A site that mixes exposed hydrophobic side chains with charged ones poses a double problem: a binder has to cover the nonpolar surface while accommodating polar groups that are costly to strip of water. The target here, a DUF4351 domain-containing protein from Lysinibacillus sp. FSL H8-0500, presented such a site on its helices and a short loop.

The target sequence, possibly one domain of the protein, was: MSLVDRWRQEGLEEGLLKGLEKGREEGKAEGLAETTILLLTQKFGTVPLDMKEHITKMDAASLKILFINIFNFTKIEEVKYYLK

The starting binder was an antibody Fv: VH: QVQLQESGPGLVKPSETLSLTCTVSGGSSLGRLYSWGWIRQPPGKGLEWIGSIFVDDITDYNPSLKSRVTISVDTSKNQFSLKMNSMTAADTAVYYCARRGIYIDSSTGSPSFTGFDYWGQGTLVTVSS VL: QSALTQPPSVSGAPGQRVAISCTGSSADSEVSYRFHWYQQLPRTAPKLLIYGNGNRASGVPDRFSGSQSGTSASLVITGLQPEDEADYFCQSFDPILGAQVFGTGTKVTVL

Folding the sequences together gives this model.
Amino acid sequence: MSLVDRWRQEGLEEGLLKGLEKGREEGKAEGLAETTILLLTQKFGTVPLDMKEHITKMDAASLKILFINIFNFTKIEEVKYYLK
Amino acid sequence: QVQLQESGPGLVKPSETLSLTCTVSGGSSLGRLYSWGWIRQPPGKGLEWIGSIFVDDITDYNPSLKSRVTISVDTSKNQFSLKMNSMTAADTAVYYCARRGIYIDSSTGSPSFTGFDYWGQGTLVTVSS
Amino acid sequence: QSALTQPPSVSGAPGQRVAISCTGSSADSEVSYRFHWYQQLPRTAPKLLIYGNGNRASGVPDRFSGSQSGTSASLVITGLQPEDEADYFCQSFDPILGAQVFGTGTKVTVL
């Protein structure tokens, strides 16, 4: 594992833990939504605007499920199965 | 060095609840960046994912089983557990606990789950009167 | 219920090459798969061989390799050895089902 790869992994872990912590705070679904959009953007580049709008309106429980499945997705279009 | 060990009853009566525990030892901790899952295998048959828990908080279940499955964690004991209600003969299987991590896919540069890299030895659960 | 189909069995002589296919059944063009592969020796737990289509897990010999094209994947074993006689399963996430799914399994017999 290169030094650059290690830095990327460490930043990913920190971002995931921060996102989960934000989702645990009362009234902080907004923070988890922001982290979700950032991770999708990191993984896929551009996130469609209508998809961002959906994500910002989701409750924390639904966001947690979407959040973990970011690491299962291979295409951005698969996110649609987790929007409600 | 990571070791997973299932524990629980090997015999469950029809309609009753299965309760299994997986104890994790050898350097991994449940609060780290891992997904901890339950997978089952009926004798002589294929594997079925039951569900997983990620970073001690987020559960994700196979939709075909979701109505009767609960996965929970006790980080102080480094254990995670499976409860499955309304057991029938069709639920007779070897039950495994297993782990998966996150890697950066070098071809896409994207973070993704690995496969299940560590498994318990499995425990046979028979549903019989 | 499995979305991943494998041949029930393949066979080869020692030193030969065998290939095991794994085919996803989704016709949806917005679905793709990332395949993992496992070896299961009799009466033991599965062991991860290949993850993320082609990455070998730690300690797995380089005679095992994985590849993917579209909704299909292949596990190739070259230089087949008697200890390779086992069951082999593919696995992937299916976003339509919302589940981790395992293939139907392939028994490799060494002649």
């Amino acid at each position: 594992m290169s030094l650059v790869d290690r830095w990327r992994q460490e930043g990913l872990e920190e971002g995931l833990l921060k996102g989960l912590e934000k989702g645990r705070e009362e009234g902080k679904a907004e923070g988890l939504a922001e982290t979700t959009i950032l991770l999708l953007t990191q993984k896929f580049g551009t996130v469609p605007l209508d998809m961002k709008e959906h994500i910002t309106k989701m409750d924390a429980a639904s966001l947690k499920i979407l959040f973990i499945n970011i690491f299962n997705f291979t295409k951005i279009e698969e996110v649609k199965y987790y929007l409600k | 060095q990571v070791q997973l060990q299932e524990s629980g009853p090997g015999l469950v009566k029809p309609s009753e609840t299965l309760s299994l525990t997986c104890t994790v030892s050898g350097g991994s901790s449940l609060g780290r960046l891992y997904s901890w899952g339950w997978i089952r295998q009926p004798p002589g048959k294929g594997l079925e994912w039951i569900g997983s828990i990620f970073v001690d908080d987020i559960t994700d279940y196979n939709p075909s089983l979701k109505s009767r499955v609960t996965i929970s964690v006790d980080t102080s004991k480094n254990q995670f557990s499976l409860k499955m209600n309304s057991m029938t003969a069709a639920d007779t299987a070897v039950y495994y606990c297993a782990r998966r991590g996150i890697y950066i896919d070098s071809s896409t540069g994207s973070p993704s789950f690995t496969g299940f890299d560590y498994w318990g030895q499995g425990t046979l659960v028979t549903v019989s009167s | 219920q499995s979305a991943l189909t494998q041949p029930p069995s393949v066979s080869g002589a020692p030193g030969q090459r065998v290939a095991i296919s794994c085919t996803g059944s989704s016709a949806d063009s917005e679905v793709s798969y990332r395949f993992h592969w496992y070896q299961q020796l009799p009466r033991t737990a599965p062991k991860l061989l290949i993850y993320g289509n082609g990455n070998r897990a730690s300690g797995v010999p380089d005679r095992f390799s994985g590849s993917q094209s579209g909704t299909s994947a292949s596990l190739v074993i070259t230089g087949l050895q008697p200890e390779d006689e086992a069951d082999y399963f593919c696995q992937s996430f299916d976003p339509i089902l919302g589940a981790q799914v395992f293939g139907t399994g392939t028994k490799v017999t060494v002649l």

Residues are numbered sequentially along each chain, not by an antibody convention. Every structure and binding outcome here came from computation rather than experiment. Each candidate was made from, and compared with, the best design so far, called the parent.

The first candidate combined heavy-chain I102T in CDR-H3 with light-chain S29R in CDR-L1, and predicted affinity decreased. Like the isoleucine, heavy-chain Thr102 lay against target Phe71, and it added a hydrogen bond to target Gln9. Light-chain Arg29 kept the backbone hydrogen bond to target Lys75. Threonine may have covered the aromatic ring less well, but the contacts did not clearly explain the decline.

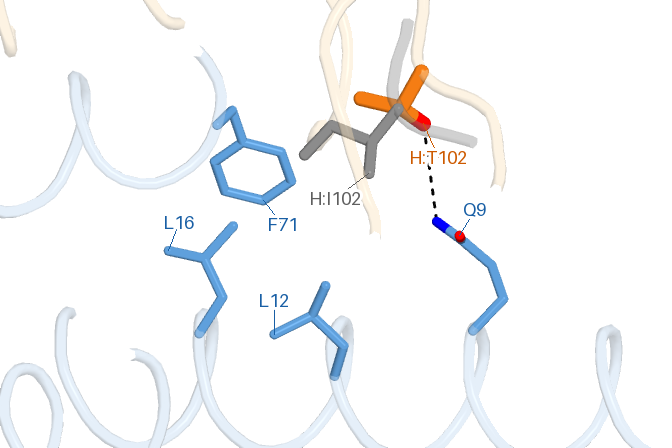
Heavy-chain I102T is shown near target Gln9 and Phe71, with the old side chain gray, the new one orange and target residues blue. Only one of the repeated predictions is pictured each time, with dashes for its possible hydrogen bonds; the text counts only contacts that most of the models share.

Heavy-chain F113P in CDR-H3, with light-chain P95R in CDR-L3, made binding far less likely, by the model. Heavy-chain Phe113 had contacted target Ile68, Phe71 and Asn72 and formed a main-chain hydrogen bond with Phe71, while light-chain Pro95 had rested on target Glu78. The candidate could not be placed reliably. Proline lacks both an aromatic ring and a backbone NH, a plausible cause, although the arginine could also have contributed.

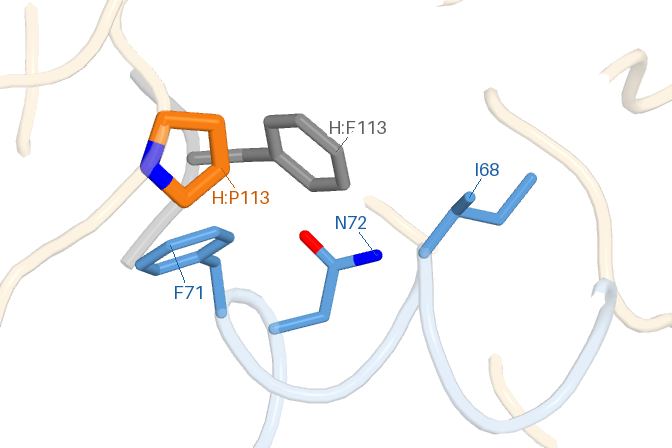
Heavy-chain F113P is shown with target Ile68, Phe71 and Asn72.

With light-chain E30P and F93G, predicted affinity fell sharply. In the parent, light-chain Glu30 formed a salt bridge with target Lys80, and light-chain Phe93, in CDR-L3, sat among target Asn69, Asn72, Phe73 and Tyr82. No dependable pose emerged. Removing either the charge or the ring could have been responsible, as could altered loop shapes.

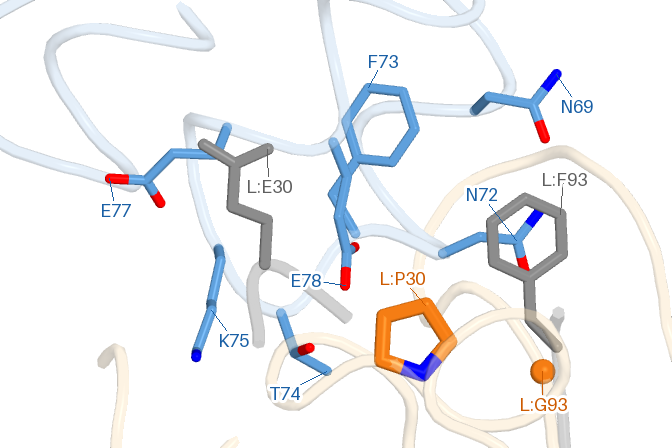
Light-chain F93G and E30P are laid onto the parent's pose near target Asn72, Phe73 and Glu77.

Two changes in CDR-H2, heavy-chain F54Y and I58S, brought a large decrease in predicted affinity. Both original side chains had touched target Ile68, and the isoleucine also met target Lys64. The new binding geometry was uncertain, but putting hydroxyl groups into this largely nonpolar contact probably carried a desolvation cost.

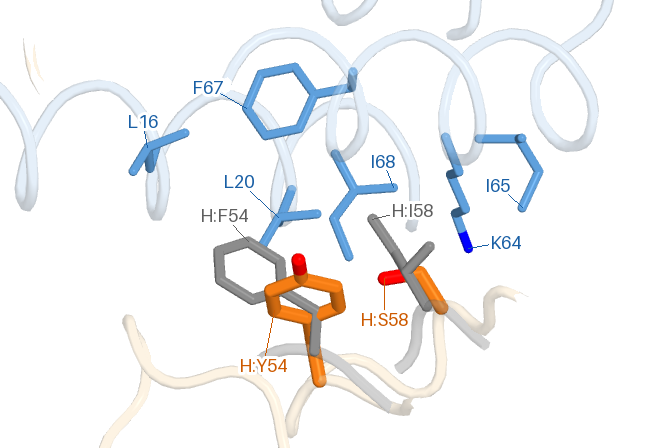
Heavy-chain F54Y and I58S are superimposed on the parent's pose beside target Lys64, Phe67 and Ile68.

The candidate carrying heavy-chain S110T and light-chain S32Y was less likely to bind, by the model. Heavy-chain Thr110 preserved the contact with target Lys43. Light-chain Ser32 had hydrogen-bonded to target Thr74 through its side chain and to target Thr74 and Glu78 through its backbone, whereas the tyrosine found no stable partner. Light-chain Ser29 and Glu30 also lost their contacts, suggesting that CDR-L1 had been displaced.

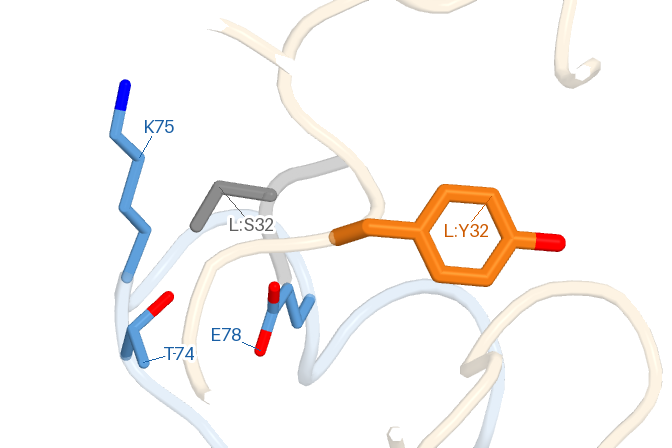
Light-chain S32Y is shown with target Thr74, Lys75 and Glu78.

Heavy-chain G31R and I58F left predicted affinity about the same. Heavy-chain position 31, in CDR-H1, only grazed target Leu17 with either residue. Heavy-chain Phe58 retained the contacts with target Lys64 and Ile68 and reached target Leu20, Leu32 and Phe67 as well. This hydrophobic patch apparently had room for a ring, but the pair offered no net advantage and was not kept.

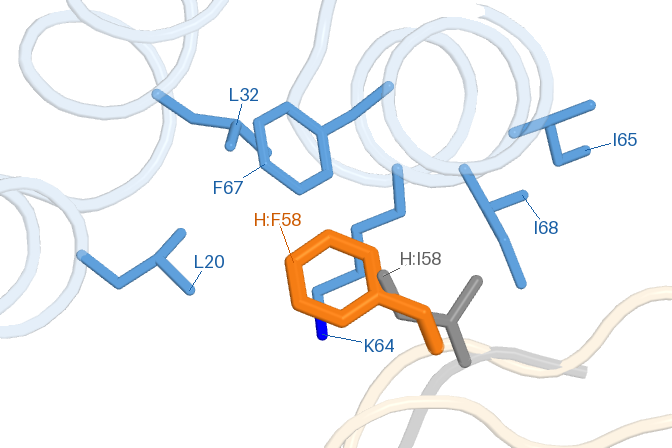
Heavy-chain I58F appears among target Leu20, Leu32, Lys64, Phe67 and Ile68.

Pairing heavy-chain F54N with light-chain P95V greatly decreased predicted affinity. The original residues had contacted target Ile68 and Glu78, respectively, and their replacements could not be positioned with confidence. A small polar amide is a poor substitute for a phenyl ring against isoleucine, which made the heavy-chain change a reasonable suspect.

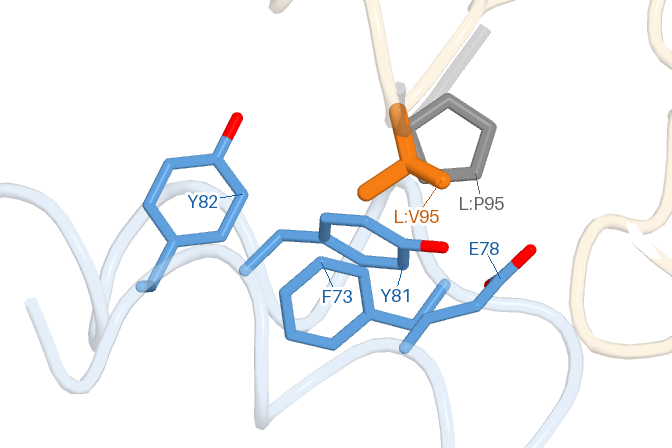
Light-chain P95V is shown near target Phe73, Glu78, Tyr81 and Tyr82.

Light-chain S32E and P95V gave a candidate about as likely to bind as the parent, by the model. Light-chain Glu32 gave up the serine's side-chain hydrogen bond but held the backbone bonds to target Thr74 and Glu78. Light-chain Val95 extended its contact from target Glu78 to Phe73, Tyr81 and Tyr82, while heavy-chain Asp60 lost its bond to target Asn69. Neither change was retained, but the tolerance of valine here pointed further toward F54N as the previous candidate's problem.

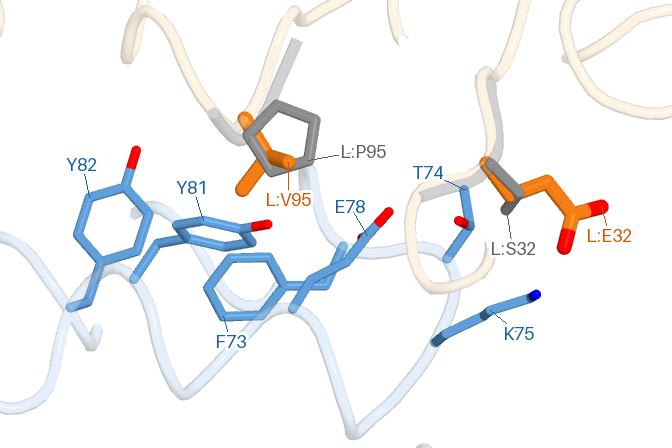
Light-chain S32E and P95V are drawn with target Thr74, Glu78, Tyr81 and Tyr82.

When heavy-chain F113L accompanied light-chain P95V, predicted affinity decreased. The valine again reached target Phe73 and Tyr81. Heavy-chain Leu113, however, touched only target Phe71, losing the main-chain hydrogen bond and the contacts with target Ile68 and Asn72. Since valine had been tolerated in another pairing, hydrophobicity alone seemed insufficient to replace this phenylalanine.

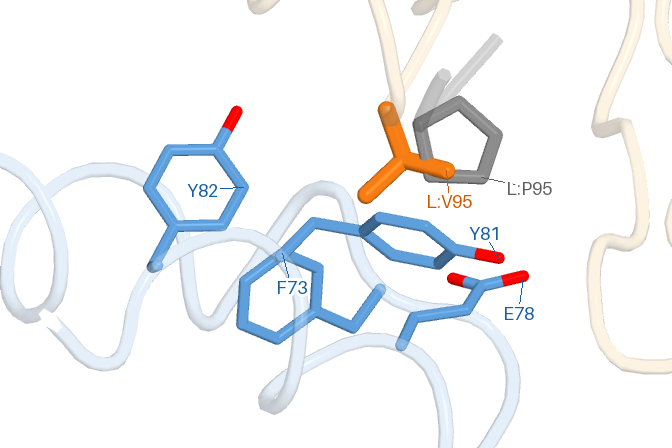
Light-chain P95V appears beside target Phe73, Glu78 and Tyr81.

Heavy-chain D56Q and I58W made no appreciable difference to predicted affinity. Heavy-chain Asp56 had formed a salt bridge with target Arg24, but glutamine made no lasting contact. Heavy-chain Trp58 covered the same enlarged patch as phenylalanine had. Extra packing may have offset the lost charge pair, or neither may have mattered much.

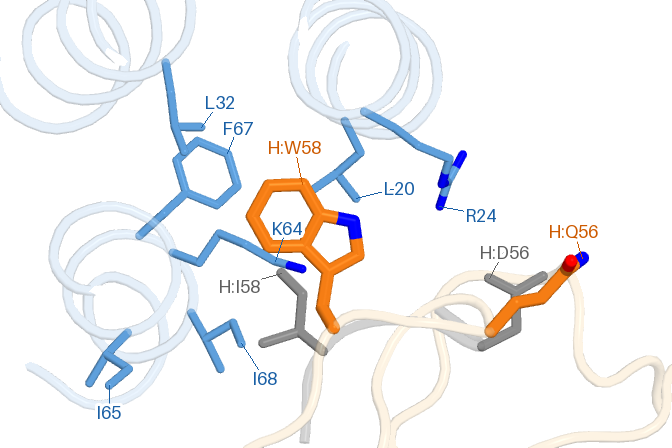
Heavy-chain I58W and D56Q are shown with target Leu20, Arg24, Phe67 and Ile68.

Light-chain S32Y and F93N lowered the modelled likelihood of binding. This time light-chain Tyr32 touched target Lys75 and kept the backbone bond to target Glu78, although the bonds to target Thr74 were again absent. Light-chain Asn93 contacted only target Asn72, abandoning the target's Asn69, Phe73 and Tyr82. Either loss could have mattered, and the starting design remained the parent.

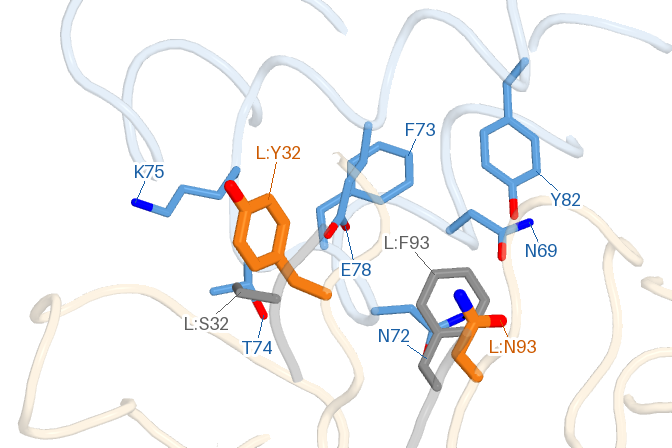
Light-chain F93N and S32Y are shown near target Asn72, Phe73, Thr74 and Tyr82.

With light-chain D28Y and R34L, both in CDR-L1, predicted affinity increased. Light-chain Arg34 had lain against target Thr74 with its positive charge close to that of target Lys43; leucine removed the charge and merely brushed the threonine. Heavy-chain Ser112 now hydrogen-bonded to that lysine. Light-chain Tyr28 lost the aspartate's hydrogen bond to target Tyr81, which light-chain Glu30 took up. Relief of repulsion was the likeliest explanation, though it was not isolated. Both changes were carried forward.

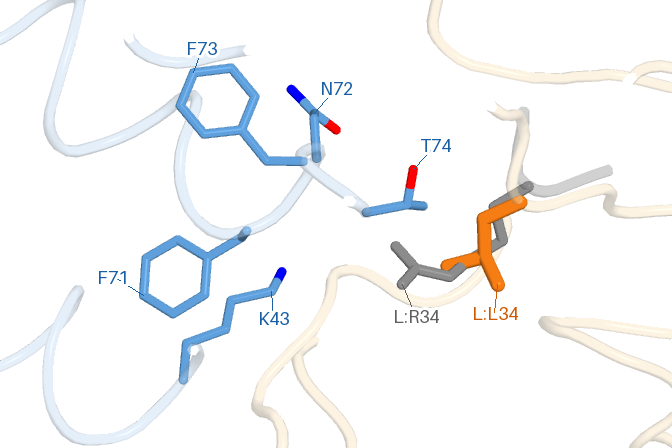
Light-chain R34L is shown with target Lys43 and Thr74.

On this parent, heavy-chain D60T and light-chain S32W made binding much less likely, by the model. Heavy-chain Asp60 had hydrogen-bonded to target Asn69, and light-chain Ser32 had fitted closely against target Thr74 and Lys75. No trustworthy pose was obtained, so a broken hydrogen bond and crowding by the indole remained only possibilities.

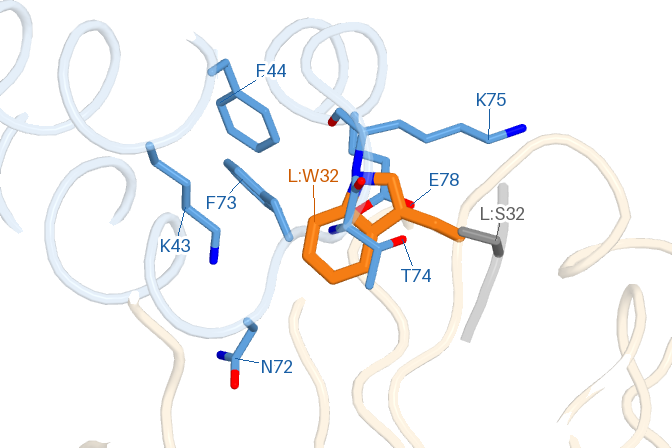
Light-chain S32W is laid onto the parent's pose near target Thr74, Lys75 and Glu78.

Heavy-chain D56F together with light-chain S32G raised predicted affinity. The phenylalanine exchanged a salt bridge with target Arg24 for packing against target Leu20, Glu21 and Arg24; even charged side chains offer methylene groups on which a ring can rest. Light-chain Gly32 kept only the backbone bond to target Glu78. The gain may have come from the new packing, from glycine's conformational freedom, or from both, and the pair passed into the parent.

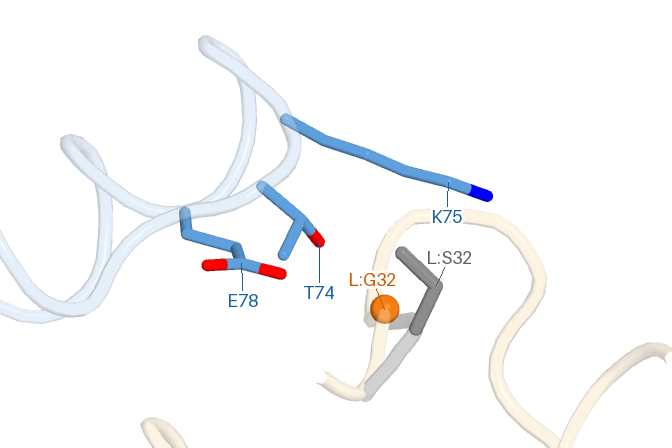
Light-chain S32G is drawn with target Thr74, Lys75 and Glu78.

After heavy-chain S110Y and light-chain F93Y, predicted affinity dropped steeply. Where serine had only skimmed target Lys43, heavy-chain Tyr110 contacted target Val4, Gln42 and Lys43 and bonded to the Gln42 backbone. Light-chain Tyr93 kept the phenylalanine's contacts and added a hydrogen bond to target Tyr82. Elsewhere, heavy-chain Asp57 gained salt bridges but heavy-chain Phe56 lost its packing. The local gains may have shifted the overall fit, although the contacts did not account for so large a decline.

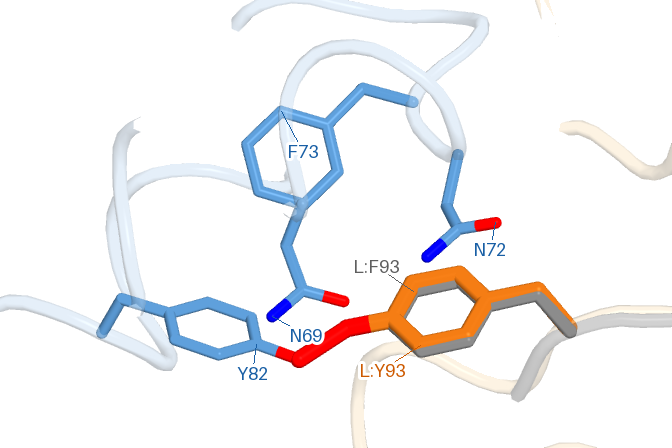
Light-chain F93Y appears among target Asn69, Asn72, Phe73 and Tyr82.

The candidate with heavy-chain I104E and light-chain Y28D was more likely to bind, by the model. Heavy-chain Ile104, in CDR-H3, had touched target Gln9 and Leu12, whereas glutamate formed a salt bridge with target Arg6. Light-chain Asp28, restoring the starting residue in place of an unengaged tyrosine, paired with target Lys80 and hydrogen-bonded to target Tyr81. Charge complementarity at either position could have supplied the benefit, and both changes were kept.

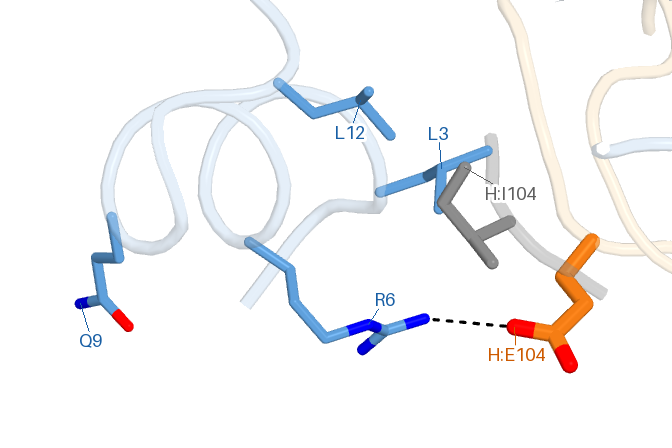
Heavy-chain I104E is shown with target Arg6, Gln9 and Leu12.

Light-chain V31E and L34A produced a large fall in predicted affinity. Light-chain Val31 had rested on target Tyr81, but glutamate made only a glancing contact with target Thr74. Alanine lost the leucine's slight contact with that threonine. Heavy-chain Asp57 and Arg100 also lost their polar links to target Arg24 and Asn72, respectively. Reduced nonpolar bulk in CDR-L1, or an added acid near target Glu78, may have disturbed the wider interface.

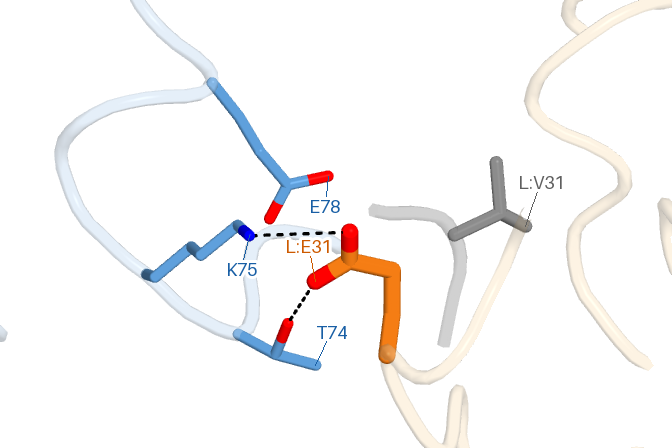
Light-chain V31E is shown near target Thr74, Lys75 and Glu78, with the parent laid onto the candidate's pose.

Light-chain L34I and P95W left the design far less likely to bind, by the model. Light-chain Ile34 met target Thr74 more fully than leucine had, and light-chain Trp95 reached beyond target Glu78 to Phe73 and Tyr81. Meanwhile, heavy-chain Arg32, Leu33 and Pro111 lost contact with target Leu17, Val4 and Leu39, respectively. Added bulk under the light chain may have tilted the heavy chain, though neither change was tested alone.

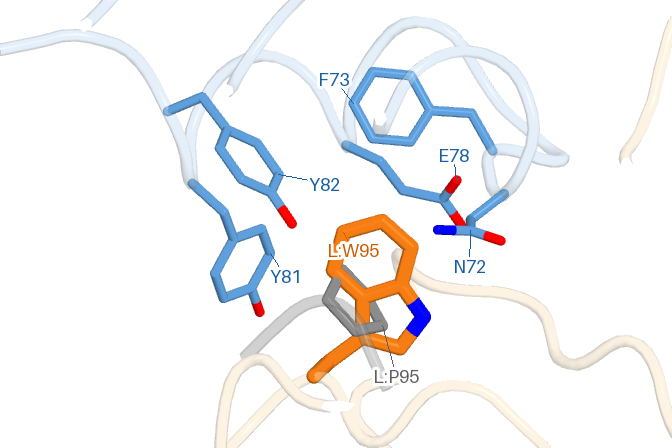
Light-chain P95W is drawn with target Phe73, Glu78 and Tyr81.

The best design overall thus carried heavy-chain D56F and I104E and light-chain S32G and R34L, with light-chain Asp28 restored. Its predicted affinity was far above that of the start, and its interface was modelled with confidence.

Its sequence was: VH: QVQLQESGPGLVKPSETLSLTCTVSGGSSLGRLYSWGWIRQPPGKGLEWIGSIFVFDITDYNPSLKSRVTISVDTSKNQFSLKMNSMTAADTAVYYCARRGIYEDSSTGSPSFTGFDYWGQGTLVTVSS VL: QSALTQPPSVSGAPGQRVAISCTGSSADSEVGYLFHWYQQLPRTAPKLLIYGNGNRASGVPDRFSGSQSGTSASLVITGLQPEDEADYFCQSFDPILGAQVFGTGTKVTVL

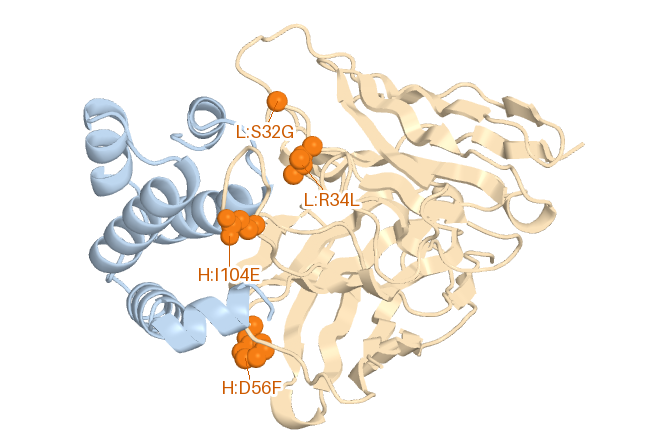
The whole final complex is shown with the target pale blue, the binder pale orange and side chains that differ from the start as orange spheres.

Against this target, the predictions favored a hydrophobic core built on phenylalanines: heavy-chain Phe54 and Phe113 against target Ile68 and Phe71, and light-chain Phe93 against target Phe73 and Tyr82. Every candidate that replaced one of them lost predicted affinity, although always alongside a second change. Heavy-chain Ile102 and Pro111 added nonpolar cover over target Trp7 and Phe71, and heavy-chain position 58 accepted isoleucine or a large aromatic residue. Heavy-chain Phe56 arrived with an improvement but had no steady contact in the final model, leaving its role uncertain.

Around that core, the predictions favored acids facing the target's basic residues: heavy-chain Asp57 and Glu104 opposite target Arg24 and Arg6, and light-chain Asp28 and Glu30 opposite target Lys80. They also favored leucine at light-chain position 34, and a residue such as glycine at light-chain position 32 that let the backbone bond to target Glu78. They argued against a positive charge beside target Lys43, polar replacements in the core, and bulky rings at light-chain positions 32 and 95. Additional local contacts were no guarantee of higher predicted affinity.